Q: How does this starting antibody Fv sit on its target, a single-strand DNA-binding protein from Dermacoccaceae?

Target: MTTTPPPDTLVHCNEVHLIGVVRAEPEVRTLPSGDEIVALRVAVERAAADRRSARSPRSDLFDVTCFSAATRRTGRSLADGDLVELRGAMRRNVRRGPGGVTSRMDLEARTLSRRSPRRSAG

Starting design: VH: EVQLVQSGAEVKKPGESLKISCKASGYSFAFYSIGWVRQMPGKGLEWMGIIQLFESDTRYSPSFQGQVTISADKSISTAYLQWSSLKASDTAMYYCAREFRMLNAYRYWGQGTLVTVSS VL: DIQMTQSPSSLSASVGDRVTITCQASQDISYYLNWYQQKPGKAPKLLIYDAKNRHTGVPSRFSGSGSGTDFTLTISSLQPEDIATYYCQQGYDRYVYTFGQGTKVEIK

Backbone model:
């Protein structure tokens, strides 16, 4: 006879782990609240097994937003071509316009680490 | 520096085709977007459409859908605006501009290409 | 399309005057409103993005305010080099951007 119930394993989960290359220059934006965010794009190569045809993209490009002080600091230091590792959550952003409703998936970075060497100061 | 250099002024007759260019330099072309903006003589700015280079996705204002073609050649960092059959009402200045998708604004602009279509 | 209406269509002011230009959107666009300056014979330049943020190199006499449907560009002390046409642009609709009709600013 068991004296402990089994753990509840049906909690909600929203976790993303990416290792990829920063593309485009990171952008600092100031929200109307006065808070700053850092926006970046991260390209992740598709494994050969994940490509359905010769027309399939070789990479995916993800929009990533940094809200915390730590992820903003790292994000500001990055440049096009830097290798990064991030963990975060998928966010769906919905907007309504005259032509209908649109949605976009963005990633909110919870952690962000540079994996490429720092660039030399000249 | 980031530069967008457009092809030179054009003088054309109604019914002729035309393809004007916008050559980009100073940044990683494939990871940004290029928009096109029309300005008729003495009038305001009109957004025509945009090409998102990485996604190979093109979107047009409803007013320009089917009227022009936006395209690009990534190998030479060049975007294009093209008409199959010009009208006199296509007489205008045409600007290309670069957008960072997450900013929703045009930070860098080409110098403009004047297109004149007259009999 | 989201319609953008600017007021006034034109204005004349003296050097040193405070100038105010308004822009109204046909729906709530949050803070996704940009301002551009176009000098005669030149391409437009970004002045203000996201309603109130000055673009790099823009003089501090330019400021933006507003949210929702009503937005304002202010030039605190008009200078001779500010002769231009000013345009607002909404960046809220991811499929179709739109510009206001423009406001021409002249020096008396």
């Amino acid at each position: 006879m068991t004296t402990t119930p089994p753990p509840d394993t049906l909690v909600h989960c929203n976790e993303v782990h990416l290792i990829g290359v920063v593309r485009a220059e990171p952008e600092v934006r100031t929200l109307p609240s006065g808070d700053e965010i850092v926006a970046l794009r991260v390209a992740v190569e598709r494994a050969a097994a994940d490509r359905r045809s010769a027309r399939s993209p070789r990479s995916d490009l993800f929009d990533v937003t940094c809200f915390s002080a730590a992820t903003r600091r790292t994000g500001r230091s990055l440049a096009d071509g830097d290798l990064v590792e991030l963990r975060g959550a998928m966010r769906r952003n919905v907007r309504r316009g005259p032509g209908g409703v649109t949605s976009r998936m963005d990633l909110e970075a919870r952690t962000l680490s540079r994996r490429s060497p720092r660039r030399s100061a000249g | 520096e980031v530069q967008l250099v457009q092809s030179g002024a054009e003088v054309k007759k109604p019914g002729e085709s035309l393809k004007i260019s916008c050559k980009a330099s100073g940044y990683s072309f494939a990871f940004y977007s290029i928009g096109w903006v029309r300005q008729m003589p003495g009038k305001g700015l009109e957004w025509m459409g945009i090409i998102q280079l990485f996604e190979s996705d093109t979107r047009y204002s409803p007013s320009f859908q089917g009227q022009v073609t936006i395209s690009a050649d990534k190998s030479i960092s060049t975007a294009y605006l093209q008409w199959s059959s010009l009208k006199a009402s296509d007489t205008a200045m045409y600007y290309c501009a670069r957008e960072f998708r997450m900013l929703n604004a045009y930070r860098y602009w080409g110098q403009g290409t004047l297109v004149t279509v007259s009999s | 399309d989201i319609q953008m209406t600017q007021s006034p269509s034109s204005l004349s002011a003296s050097v040193g005057d405070r100038v105010t230009i308004t822009c109204q959107a046909s729906q709530d666009i949050s803070y996704y409103l940009n301002w551009y300056q176009q000098k005669p014979g030149k391409a437009p330049k970004l002045l203000i993005y996201d309603a109130k943020n000055r673009h790099t190199g823009v003089p501090s006499r330019f400021s933006g305010s507003g949210s929702g449907t009503d937005f304002t560009l202010t030039i605190s002390s008009l200078q001779p080099e500010d002769i231009a046409t000013y345009y607002c642009q909404q960046g809220y609709d991811r499929y179709v951007y739109t510009f206001g009709q423009g406001t021409k600013v002249e020096i008396k």

A: Every structure and binding effect here is predicted, as none of these binders has been made or assayed. Binder residues carry HC or LC for heavy or light chain, and numbering is sequential along each chain.

In CDR-H3, HC Phe100, Arg101 and Met102 cover target strands bearing Glu27, Arg29, Ala39, Arg41 and Asp63. Nearby, HC Phe31 and Phe54 rest on target Leu61. CDR-L2 meets the target from Arg29 to Pro32, while CDR-L3 lies against its Arg95 and Arg104.

Q: What comes of changing LC tyrosine 95 to phenylalanine?

A: The mutant ranks about the same, so the starting design remains the current lead. Either ring at this CDR-L3 position leans on target Thr102, which suggests the hydroxyl adds little.

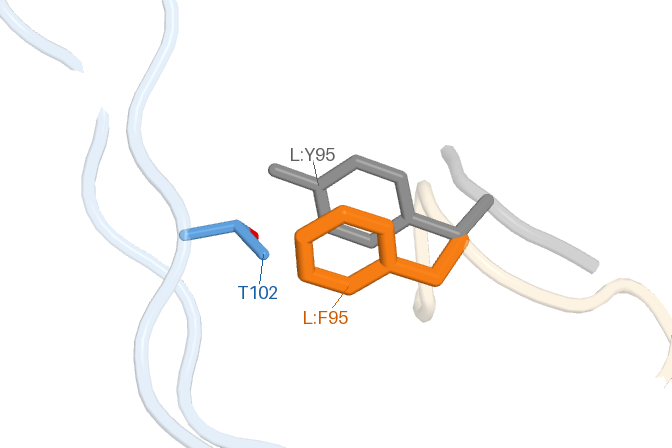
LC tyrosine 95 to phenylalanine beside target Thr102, with the old side chain gray, the new one orange and the target blue. In every panel, a dashed line is a polar contact in that particular model; the text goes by what most predictions agree on, which may be fewer bonds.

Q: And LC asparagine 53 to tyrosine?

A: Computed binding goes down sharply, and the edit is dropped. In CDR-L2, the asparagine hydrogen-bonds to the backbone of target Thr30. With tyrosine, the binder cannot be placed reliably. The ring may be too bulky here, but there are no dependable contacts to confirm that.

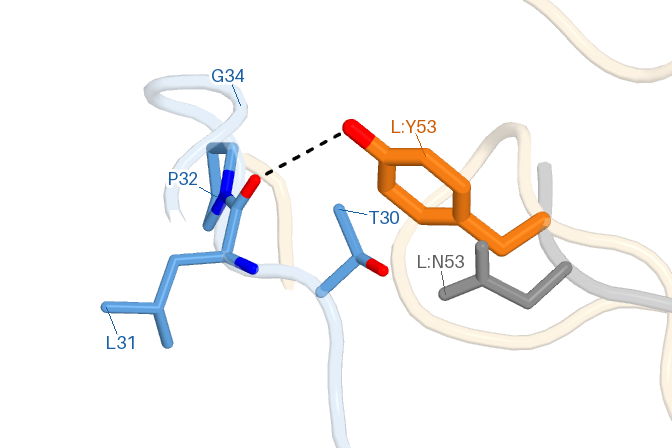
LC tyrosine replacing asparagine 53, with target Thr30, Leu31, Pro32 and Gly34.

Q: What about LC arginine 94 to tyrosine?

A: This mutant ranks better and becomes the current lead. The CDR-L3 arginine hydrogen-bonds to the backbone of target Asn93, but holds its positive charge close to target Arg95 and Arg104. Tyrosine lies against both arginines and the target's Asn93, Thr102 and Ser103. It hydrogen-bonds to target Arg95 and, through its own backbone, to target Arg104. Relief of repulsion and a broader fit probably both help, since a neutral aromatic ring is a good partner for arginine.

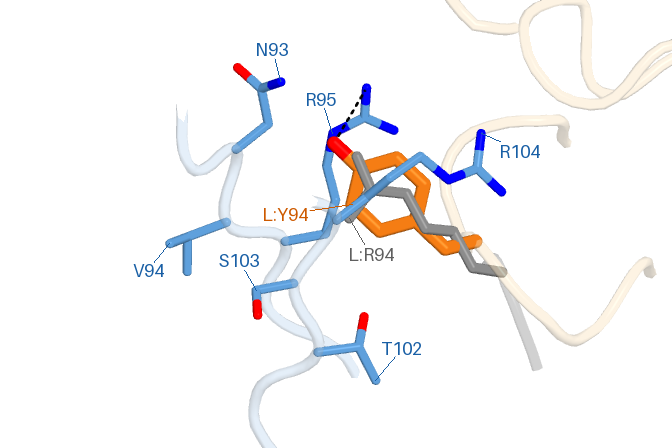
LC arginine 94 to tyrosine, among target Asn93, Arg95, Thr102, Ser103 and Arg104.

Q: How does LC aspartate 50 to tyrosine fare?

A: Computed binding holds level, and the current lead stays. This CDR-L2 position gives up a salt bridge with target Arg29 and settles against target Leu31 and Pro32 instead. The new nonpolar contact may roughly repay the lost charge pair.

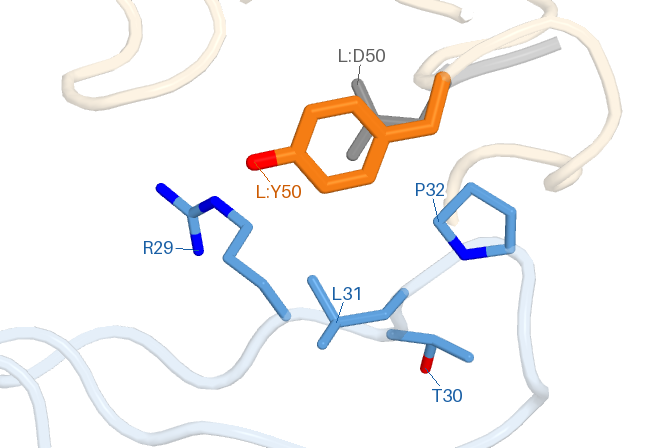
LC aspartate 50 to tyrosine, near target Arg29, Leu31 and Pro32.

Q: Suppose HC phenylalanine 31 to tyrosine comes with HC phenylalanine 54 to tyrosine?

A: The pair leaves the ranking essentially unchanged and is not kept. In CDR-H1, HC Tyr31 retains contact with target Arg23 and Leu61 and adds a hydrogen bond to that arginine. In CDR-H2, HC Tyr54 stays on target Asp60 and Leu61 and bonds to the backbone of target Ser59. Elsewhere, HC Arg107 loses its salt bridge with target Glu27, and HC Met102 leaves target Asp63, possibly offsetting the gains.

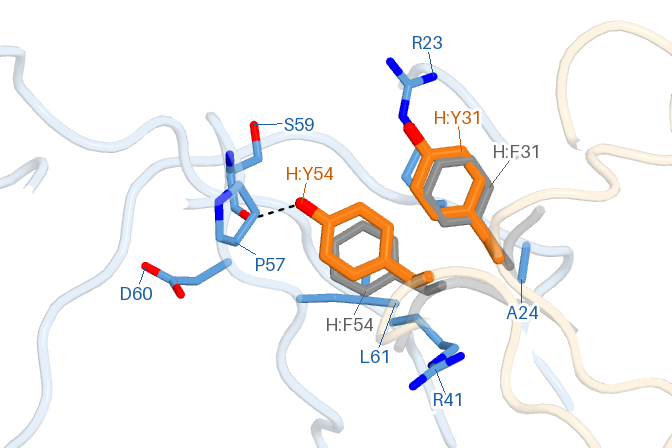
HC phenylalanines 31 and 54 to tyrosine, with target Arg23, Arg41, Ser59, Asp60 and Leu61.

Q: What does LC asparagine 53 to valine do?

A: It gives a better predicted binder, and joins LC Tyr94 in the current lead. Valine cannot keep the hydrogen bond to the backbone of target Thr30 but still nestles against that residue, while LC Asp50 gains contact with target Pro32. A compact, branched side chain may fit better than asparagine or the much larger tyrosine.

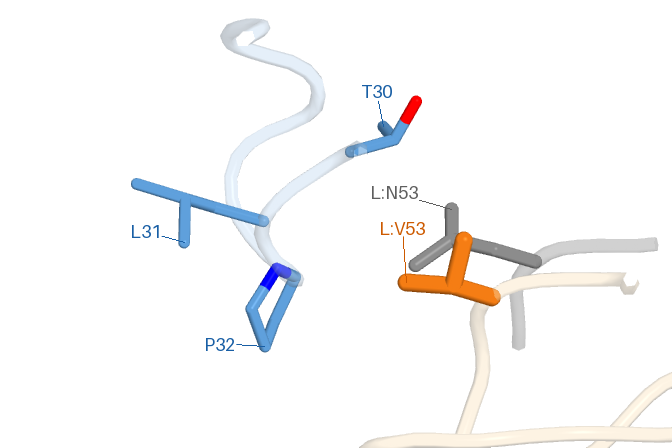
LC asparagine 53 to valine, beside target Thr30, Leu31 and Pro32.

Q: And HC glutamine 52 to arginine?

A: The ranking hardly moves, so glutamine stays. It has no consistent target contact from its place in CDR-H2, and arginine brings a positive charge near target Arg104. Several other contacts shift, without clearly explaining why that like charge is tolerated.

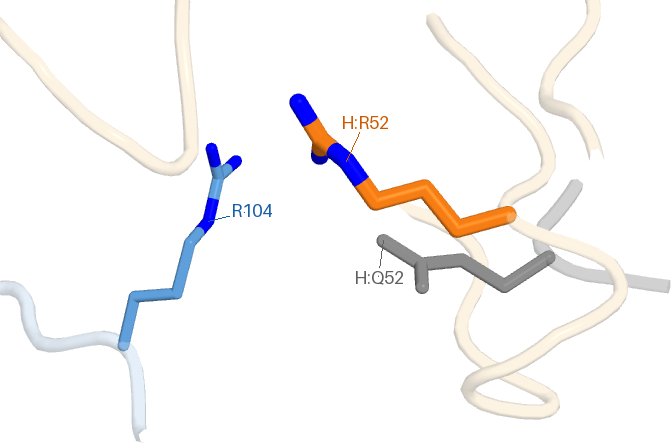
HC glutamine 52 to arginine, with target Arg104.

Q: What happens with HC phenylalanine 31 to tryptophan plus LC tyrosine 95 to glutamate?

A: Predicted binding is much the same, and neither edit is carried forward. Tryptophan keeps the contact with target Arg23 and the backbone hydrogen bond to target Arg41, but trades the target's Leu61 for its Ala24. Glutamate touches target Thr102, as tyrosine does. Both positions seem permissive, though opposing effects could be cancelling.

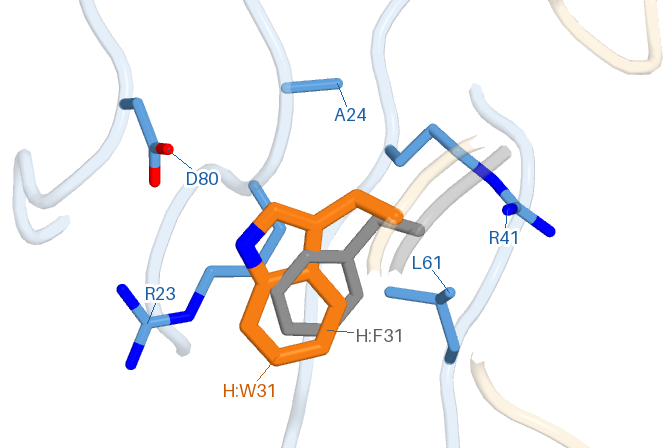
HC phenylalanine 31 to tryptophan, with target Arg23, Ala24, Arg41 and Leu61.

Q: How about HC phenylalanine 31 to tyrosine alone?

A: This mutant ranks alongside the current lead and does not replace it. The ring keeps its contacts, and the hydroxyl again bonds to target Arg23. That bond may be worth little more than the bonds to water it replaces.

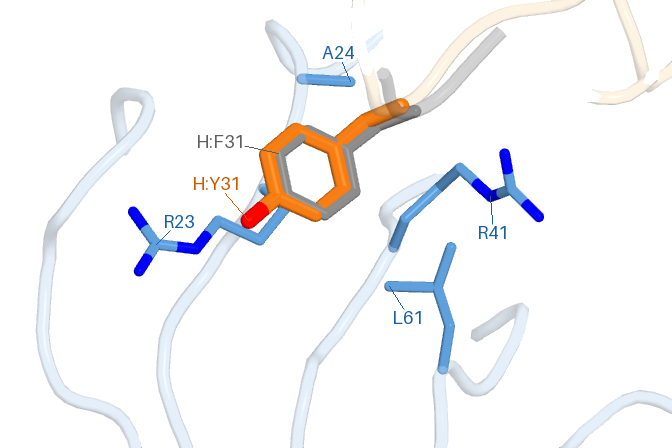
HC phenylalanine 31 to tyrosine, near target Arg23, Ala24, Arg41 and Leu61.

Q: And HC phenylalanine 31 to tyrosine together with HC arginine 101 to isoleucine?

A: Computed binding goes up, and both edits enter the current lead. HC Tyr31 makes the same contacts as it does alone, where it is neutral, so the gain points to the isoleucine, at least in this pairing.

In CDR-H3, HC Arg101 forms a salt bridge with target Asp63 but sits near the like charge of target Arg41. Isoleucine fits against the target's Glu27, Ala39, Leu40 and Arg41, and its backbone bonds to target Arg29 as well as Glu27. HC Met102 also reaches target Thr65 and Asp106. Nonpolar packing without the repulsion apparently outweighs losing that salt bridge and the one between LC Asp50 and target Arg29.

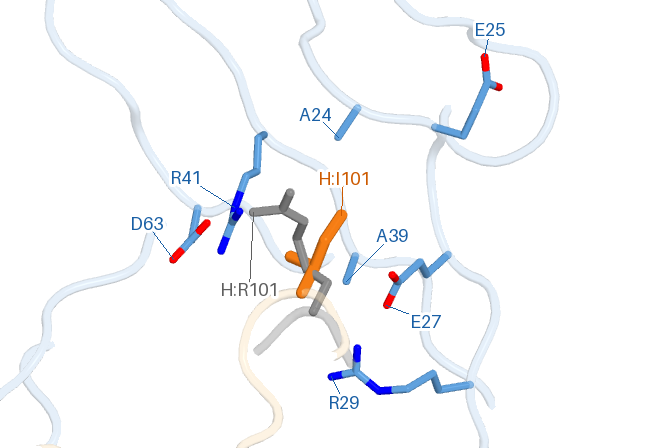
HC arginine 101 to isoleucine, among target Glu27, Arg29, Ala39, Arg41 and Asp63.

Q: What follows from HC tyrosine 32 to lysine?

A: The mutant is neither a better nor a poorer predicted binder, and is set aside. Lysine preserves this CDR-H1 position's contact with target Ala24 and adds a salt bridge to target Glu27. That glutamate already pairs with HC Arg98 and Arg107, so another positive partner may add little.

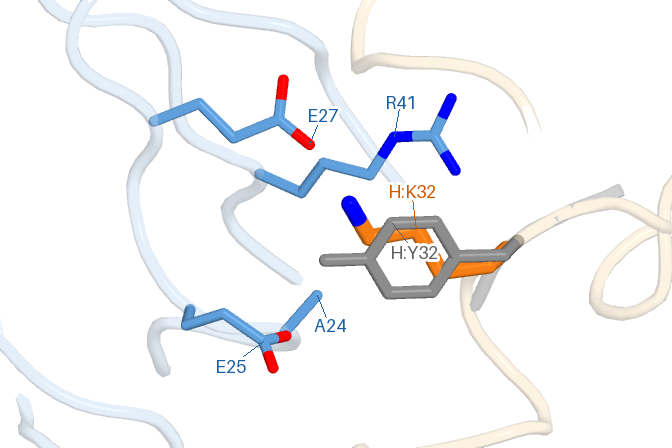
HC tyrosine 32 to lysine, with target Ala24, Glu25, Glu27 and Arg41.

Q: What about HC isoleucine 101 to proline with LC valine 53 to asparagine?

A: That combination ranks worse, so the current lead stands. Of the isoleucine's packing partners, proline keeps only target Arg41. The backbone bonds to target Glu27 and Arg29 disappear, and one to target Arg104 appears. Proline has no amide hydrogen to donate and constrains the loop, which could matter here. LC Asn53 regains its bond to the backbone of target Thr30, but reverses an earlier favorable edit, so the blame cannot be assigned to either alone.

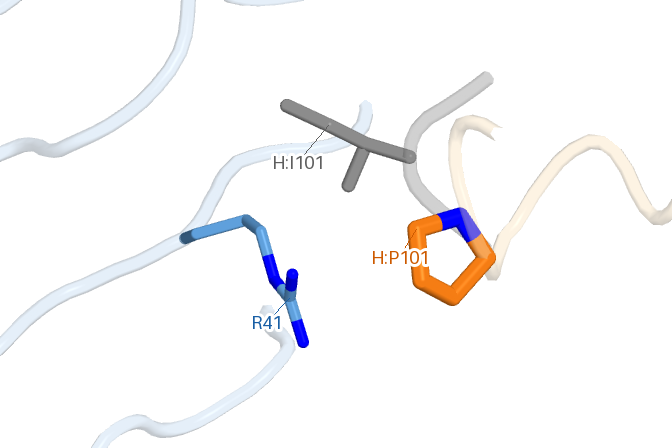
HC isoleucine 101 to proline beside target Arg41, with the old binder laid onto the new pose.

Q: How do HC phenylalanine 54 to tyrosine and LC valine 53 to threonine do together?

A: Computed binding is about unchanged, and neither is adopted. HC Tyr54 stays on target Leu61 and exchanges contact with target Asp60 for Ser59, bonding to its backbone. LC Thr53 rests on target Thr30 and adds a bond to that residue's backbone. Threonine resembles valine in shape, which fits the idea that shape matters more here than hydrogen bonding.

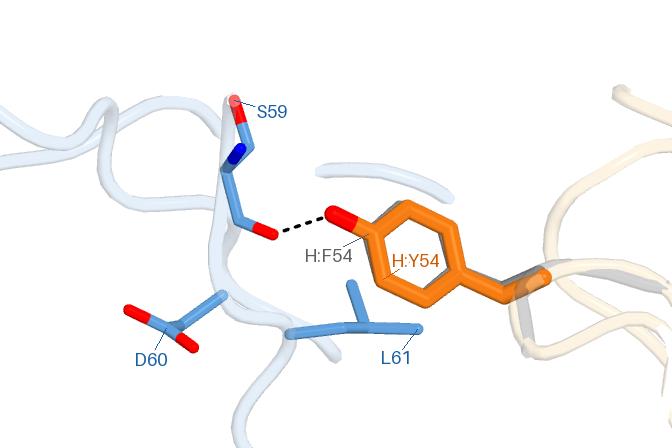
HC phenylalanine 54 to tyrosine, beside target Ser59, Asp60 and Leu61.

Q: And HC isoleucine 101 to aspartate with LC tyrosine 32 to tryptophan?

A: This is a far poorer predicted binder, and both edits are discarded. Aspartate only grazes target Glu27, Arg29 and Arg41, where isoleucine sits snugly. A short, charged group probably suits this patch badly, especially near the target's glutamate. In CDR-L1, tryptophan still lies on target Arg95 but loses the tyrosine's hydrogen bond to it. Contacts with target Asp106 and Thr102 also vanish. Either edit, or both, could be responsible.

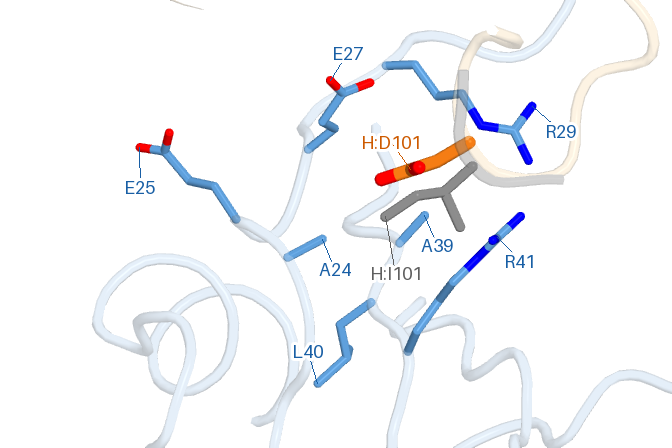
HC isoleucine 101 to aspartate, with target Glu27, Arg29, Ala39, Leu40 and Arg41.

Q: Which design is best overall?

A: The one carrying LC arginine 94 to tyrosine, LC asparagine 53 to valine, HC phenylalanine 31 to tyrosine and HC arginine 101 to isoleucine. It ranks far better than the start, and its interface is predicted with confidence.

Its sequence: VH: EVQLVQSGAEVKKPGESLKISCKASGYSFAYYSIGWVRQMPGKGLEWMGIIQLFESDTRYSPSFQGQVTISADKSISTAYLQWSSLKASDTAMYYCAREFIMLNAYRYWGQGTLVTVSS VL: DIQMTQSPSSLSASVGDRVTITCQASQDISYYLNWYQQKPGKAPKLLIYDAKVRHTGVPSRFSGSGSGTDFTLTISSLQPEDIATYYCQQGYDYYVYTFGQGTKVEIK

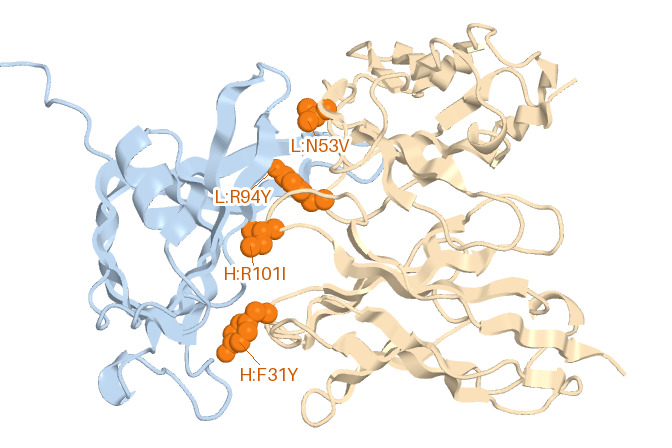
The whole final complex, with the target pale blue, the binder pale orange and side chains that differ from the start as orange spheres.

Q: So what does this target want from a binder?

A: The predictions favor uncharged side chains that pack broadly beside its arginines: tyrosine at LC 94 against target Arg95 and Arg104, and isoleucine at HC 101 over target Ala39 and Arg41, with its backbone free to hydrogen-bond. At LC 53 they favor a small, branched residue against target Thr30. Around these, the modelled interface retains HC Phe100 and Met102 on the strands, HC Arg98 and Arg107 at target Glu27, and LC Tyr32 and Tyr92 at target Arg95.

HC 31 and HC 54 accept the aromatic alternatives tried, LC 95 seems tolerant, and an extra hydrogen bond or salt bridge brings little by itself. The predictions argue against arginine at LC 94 or HC 101 and a bulky ring at LC 53. Less certainly, because those edits come paired with others, they disfavor proline or aspartate at HC 101 and tryptophan at LC 32.